The target was DNA recombination-mediator protein A from Cyanophyceae, and the starting design was a 64-residue minibinder.

Target sequence: MSQQSLDTITISDPSLDTLTQELAVIQQISSRRIALLGSRHVPIMHQQLIEMMSYALVLAGNRLLTSGAIGTNSAAIKGAMRADSNLLTVILPQSLSRQPQESRNQLEKVVHLIENTKNDHLSLGEASALCNSEIISRCDQLICFAFHDSNTLLQTCQEAEEQRKIVTLFYFD

Starting design: MLPDIISFLLSKLEKKEKEKIKKVDEKFEEVVAAADSGEGSLKEILDKLIDALAEYLKIVRIRR

Backbone model:
Amino acid sequence: MSQQSLDTITISDPSLDTLTQELAVIQQISSRRIALLGSRHVPIMHQQLIEMMSYALVLAGNRLLTSGAIGTNSAAIKGAMRADSNLLTVILPQSLSRQPQESRNQLEKVVHLIENTKNDHLSLGEASALCNSEIISRCDQLICFAFHDSNTLLQTCQEAEEQRKIVTLFYFD
Amino acid sequence: MLPDIISFLLSKLEKKEKEKIKKVDEKFEEVVAAADSGEGSLKEILDKLIDALAEYLKIVRIRR
Repeated sequence: MSQQSLDTITISDPSLDTLTQELAVIQQISSRRIALLGSRHVPIMHQQLIEMMSYALVLAGNRLLTSGAIGTNSAAIKGAMRADSNLLTVILPQSLSRQPQESRNQLEKVVHLIENTKNDHLSLGEASALCNSEIISRCDQLICFAFHDSNTLLQTCQEAEEQRKIVTLFYFD
Repeated sequence: MLPDIISFLLSKLEKKEKEKIKKVDEKFEEVVAAADSGEGSLKEILDKLIDALAEYLKIVRIRR
């Protein structure tokens, strides 16, 4: 009877019940730890959506966790800081100095910044995977914005489900 | 020469999407301003944010 795929959206067939379920996380004032992760290469329209969602989640009283990459993470940081910088935690895969200059300008303003300098010797890909696992371990819920063919992010969502986290996946083609 | 034609067509499509995005962004900024000024309850502000997010999700998914 019940559908377990209600957190996954098909682009061709939107419904009111689907949108209501996707946005249910914002309907309640709460203090959950919510991880927001996603693709680095995100269209402008998706970046604005992510900022709006991050703002709403933090305004509702949730603590937001994300990383420091461009795209999804950067938009999430912007939205969270507009609502309450003290409720945002950013966990970097490596040291701040290893981040691109564009990212460093934003990240220097983050109140709760955690650097993983122990991973500076790893490739960015390896360090990012470890960082995402650390973020998932600290959260109650994961919201993921996956752009077409994001297999690594789908694995991250699977990891979160295995740890019995609530997972909401926005998958865009 | 072909890239010039493609660039022109993309600019026409982007204008229509930009107009819709601009309207939703204006609604978002109005809600943020209301929150900053203390207008309405937190629940009322969150309801308006949910409405704006729903509108934005529809725009993103209707794109062709």

All structures and effects on binding described here were computed, and none has been tested by experiment.

The binder lay with two helices against a mostly helical, hydrophobic face of the target. From helix 1, I21 touched target M45, F28 and V32 covered the patch around target M52 and Y55, and E29 formed a salt bridge with target R82. Helix 2 supplied a long nonpolar stripe, running from L42, beside target I29 and L59, through L46, L49, I50, L53 and L57 to V60, beside target H46 and F172. Along the way, binder Y56 hydrogen-bonded to target Q48 and the backbone of target M45.

## Trial 1: position 21

Changing I to A at position 21, in helix 1, was predicted to leave the stability of the complex about the same. Alanine still touched target M45, and binder L57 picked up target F172, so the bulk of isoleucine appeared dispensable. The change was not kept.

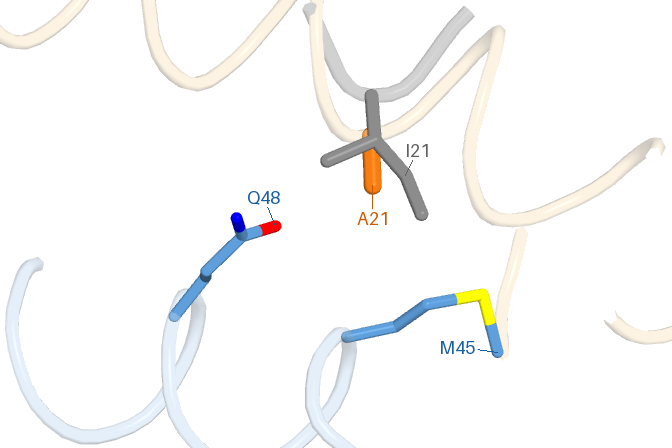
I to A at binder position 21, with the old side chain in gray, the new one in orange, and target residues M45 and Q48 in blue. The close-ups each come from a single predicted structure, whose polar contacts are dashed; some don't hold up in repeat predictions, and the text doesn't count them.

## Trial 2: position 42

In helix 2, L to V at position 42 was predicted to destabilize the complex. Leucine had spanned target I29 and L59, whereas valine reached only I29. Binder I45 took up contact with target L59, but binder L57 lost target F170. The shorter side chain probably covered this hydrophobic patch less well, and leucine stayed.

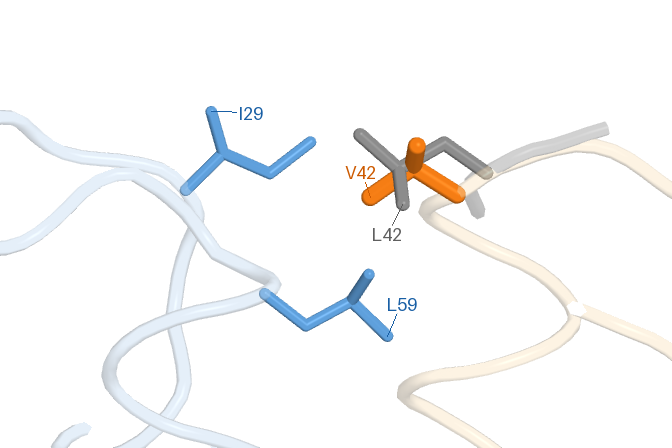
L to V at binder position 42, beside target I29 and L59.

## Trial 3: position 29

E to D at position 29, in helix 1, was predicted to destabilize the complex greatly and was discarded. Glutamate had paired with target R82. Aspartate carries the same charge on a chain one carbon shorter and may have lacked the reach, but the variant could not be placed reliably enough to tell.

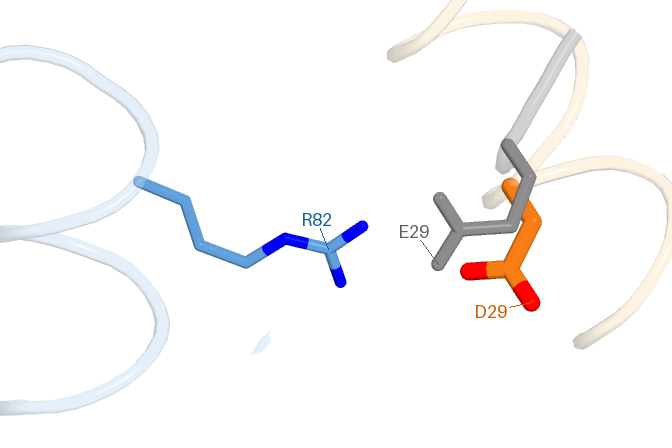
E to D at binder position 29, with target R82.

## Trial 4: position 57

A large destabilization was predicted for L to E at position 57, in helix 2. Leucine had nestled among target L19, L23, L49 and F170, and the variant yielded no trustworthy arrangement on the target. The likely cause was the cost of burying a charge among nonpolar side chains. Leucine was retained.

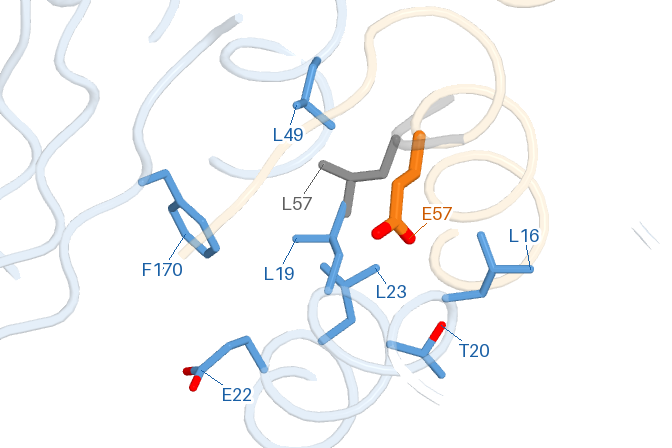
L to E at binder position 57, among target residues including L19, L23, L49 and F170.

## Trial 5: position 21

I to N at position 21 was predicted to destabilize the complex severely. Isoleucine had rested on target M45, but with asparagine the binder's placement became uncertain. Since alanine had been tolerated, lost bulk was a less likely cause than asparagine's polarity or its poor fit to a helix. The starting design remained the best design so far.

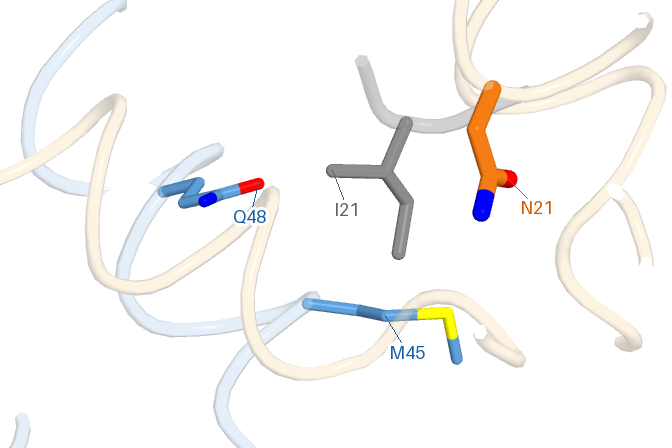
I to N at binder position 21, with the variant overlaid on the earlier design's pose near target M45 and Q48.

## Trial 6: position 56

Y to M at position 56, in helix 2, was predicted to stabilize the complex greatly. Tyrosine had contacted target M45, Q48, L49 and M52. Methionine lay against only M45 and L49 of the target and gave up the hydrogen bonds, so the contacts alone did not explain the gain. A flexible, nonpolar chain may have fitted more easily than a rigid ring. This variant became the best design so far.

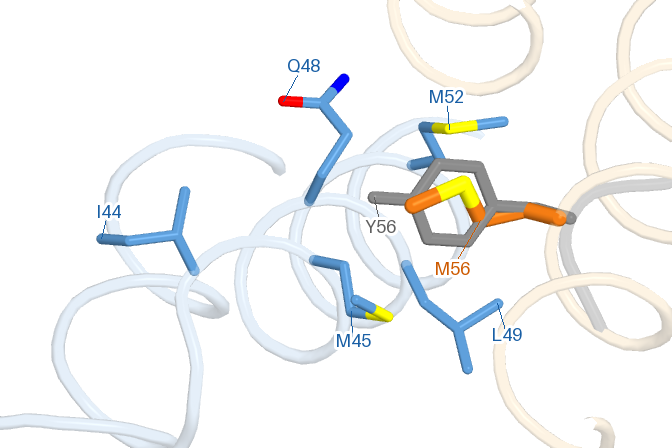
Y to M at binder position 56, with target I44, M45, Q48, L49 and M52.

## Trial 7: position 28

With M56 in place, F to M at position 28, in helix 1, was predicted to destabilize the complex. Methionine touched target M52 and Y55, as phenylalanine had, but the binder shifted. Binder D36 replaced E29 as the partner of target R82, binder A35 met target L59, and binder L57 lost target F170. The flat ring may have helped seat the helix, and it was kept.

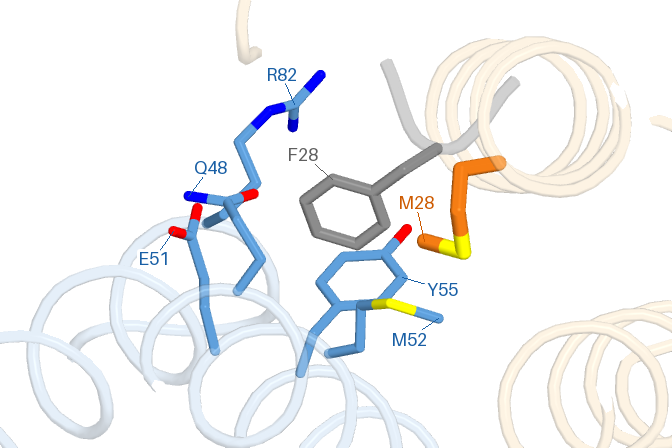
F to M at binder position 28, near target M52, Y55 and R82.

## Trial 8: position 28

The change from F to Q at position 28 was predicted to be strongly destabilizing and was dropped. No dependable binding geometry emerged. A polar amide was presumably a poor substitute for the ring that had covered target M52 and Y55.

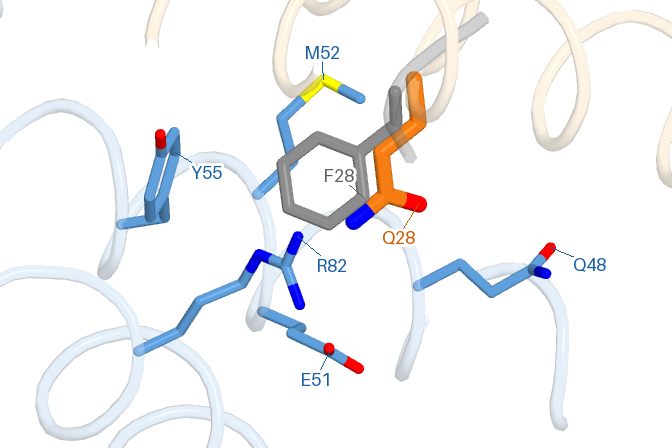
F to Q at binder position 28, with target residues including M52 and Y55.

## Trial 9: position 53

L to I at position 53, in helix 2, was predicted to stabilize the complex. Both side chains sat against target L23, M52 and M53, while binder K58 gained a contact with target L19. Isoleucine has the same size as leucine but branches nearer the backbone, which may have suited the shape of this hydrophobic site. The best design so far now carried I53 and M56.

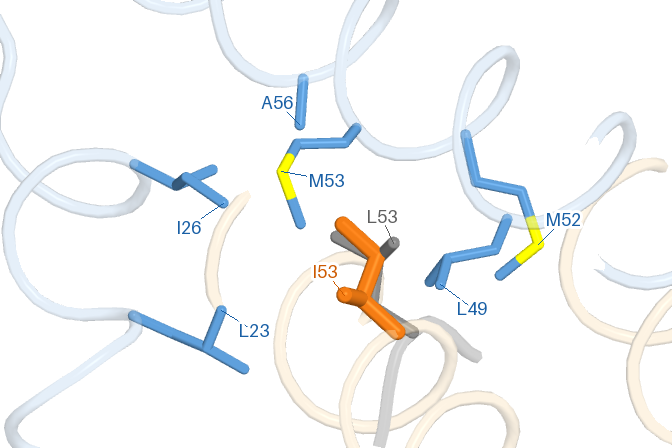
L to I at binder position 53, among target residues including L23, M52 and M53.

## Trial 10: position 50

Predicted stability hardly moved with I to R at position 50, in helix 2. Arginine kept target L23 and Q27 but lost I26, and binder M56 gained target M52. The site may have been open enough for arginine's hydrocarbon stem to pack while its charge stayed in water. The change was not carried forward.

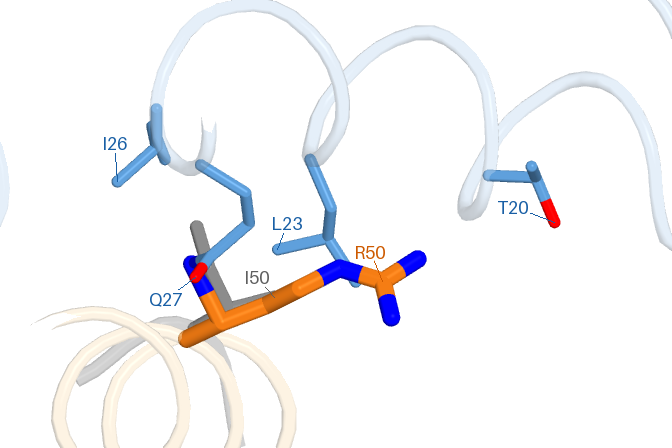
I to R at binder position 50, beside target T20, L23, I26 and Q27.

## Trial 11: position 60

V to L at position 60, late in helix 2, was predicted neither to stabilize nor to destabilize the complex appreciably. In the best design so far, valine touched target M45, H46 and F172. Leucine exchanged F172 for target L49, and binder R63 lost target M45. These shifts seemed to balance, and valine stayed.

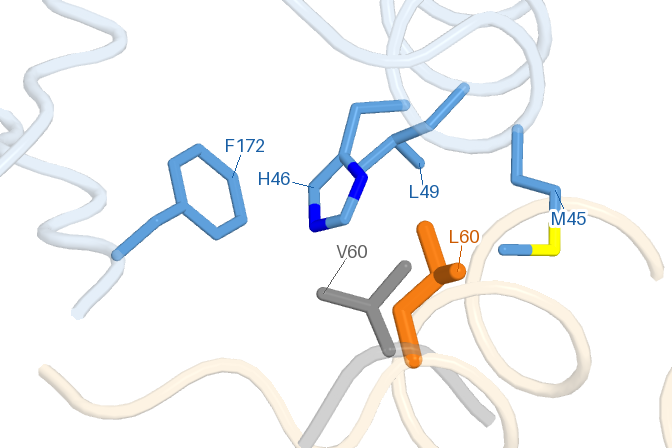
V to L at binder position 60, with target M45, H46, L49 and F172.

## Trial 12: position 50

I to V at position 50 had essentially no predicted effect on stability. Valine preserved the contacts with target L23, I26 and Q27, and binder M56 gained target M52. Isoleucine's extra carbon apparently added little, though the design kept it.

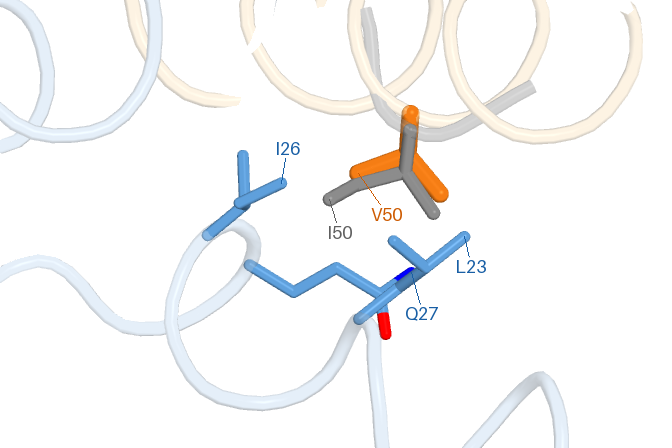
I to V at binder position 50, next to target L23, I26 and Q27.

## Trial 13: position 28

F to R at position 28 was predicted to destabilize the complex sharply. Arginine still touched target M52 and formed a salt bridge with target E51, but it lost target Y55. Target R82 gained packing from binder V32 and a salt bridge from binder D36, while binder V24 and K58 lost target M52 and L19, respectively. The new charge pairs apparently could not make up for the lost nonpolar packing, and the change was rejected.

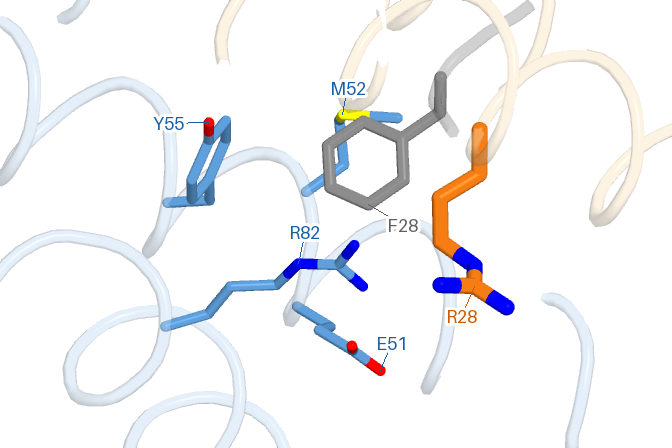
F to R at binder position 28, with target E51, M52, Y55 and R82.

## Trial 14: position 21

I to A at position 21, now alongside I53 and M56, was again predicted to leave stability about level. Alanine maintained the contact with target M45, and binder M56 gained target M52. A small nonpolar residue seemed sufficient in both backgrounds, but it offered no advantage and was not adopted.

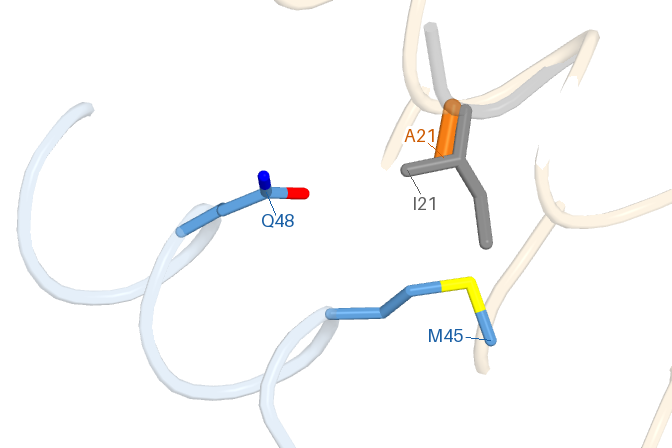
I to A at binder position 21, near target M45 and Q48.

## Trial 15: position 58

With K to M at position 58, in helix 2, the complex was predicted to be about as stable as before. Lysine had leaned on target L19, which methionine only grazed. This suggested that the contact, first seen in trial 9, contributed little by itself. Lysine remained.

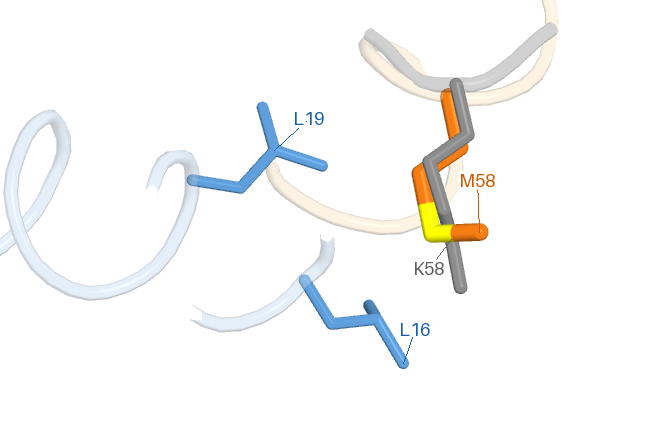
K to M at binder position 58, beside target L16 and L19.

## Trial 16: position 63

R to K at position 63, at the end of helix 2, was predicted to be neutral for stability. Arginine had rested against target M45, whereas lysine formed a salt bridge with target D173. Binder L46 also met target I29, and binder M56 met target M52. The charge pair may have been too exposed to water to add much, and arginine was kept.

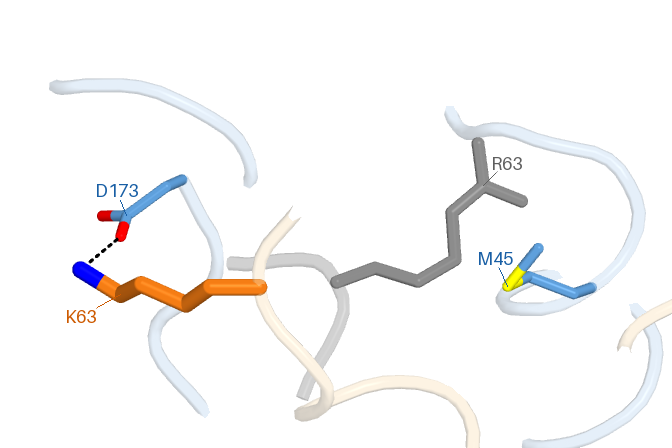
R to K at binder position 63, with target M45 and D173.

## Trial 17: position 28

F to I at position 28 was predicted to destabilize the complex heavily and was set aside. The variant found no convincing position on the target. Isoleucine is nonpolar but shorter and branched, which suggested that covering target M52 and Y55 depended on phenylalanine's shape as well as its hydrophobicity.

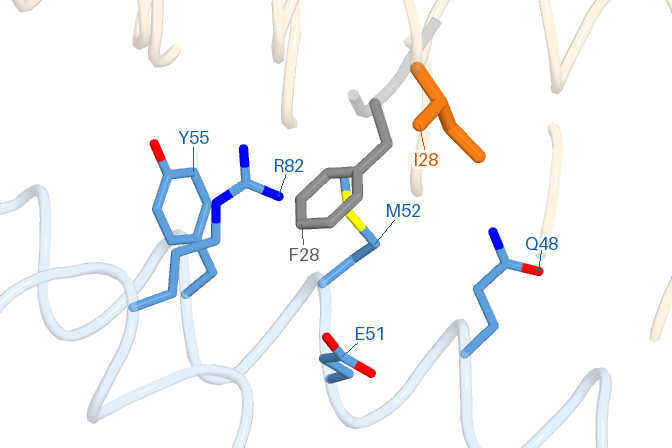
F to I at binder position 28, among target Q48, E51, M52, Y55 and R82.

## The final design

The best design overall came from trial 9 and combined Y to M at position 56 with L to I at position 53. Its complex was predicted to be far more stable than the starting one, and its interface was modeled with confidence.

Final design: MLPDIISFLLSKLEKKEKEKIKKVDEKFEEVVAAADSGEGSLKEILDKLIDAIAEMLKIVRIRR

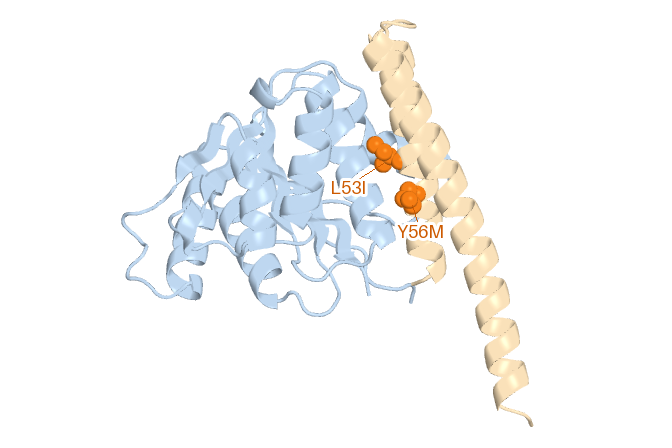
The whole final complex, with the target in pale blue, the binder in pale orange and the side chains that differ from the start as orange spheres.

In the final model, binder I53 sat against target L23, M52 and M53, and binder M56 against target Q48 and L49. Salt bridges joined binder E29 to target R82 and binder R61 to target E22.

## What the target wants

The predictions favored a closely fitted hydrophobic interface carried by binder positions 28, 42, 53, 56 and 57. On helix 2, that meant leucine at 42 to span target I29 and L59, isoleucine over leucine at 53, methionine over tyrosine at 56, and leucine at 57 in the nonpolar pocket around target L23 and F170. On helix 1, it meant phenylalanine at 28 against target M52 and Y55, supported by glutamate at 29 reaching target R82.

Binder positions 50, 58, 60 and 63 tolerated the substitutions tried, and position 21 accepted alanine. The predictions disfavored asparagine at 21, a negative charge at 57, shorter side chains at 29 and 42, and every replacement tried for the ring at 28. Overall, they favored nonpolar side chains of suitable shape over additional salt bridges.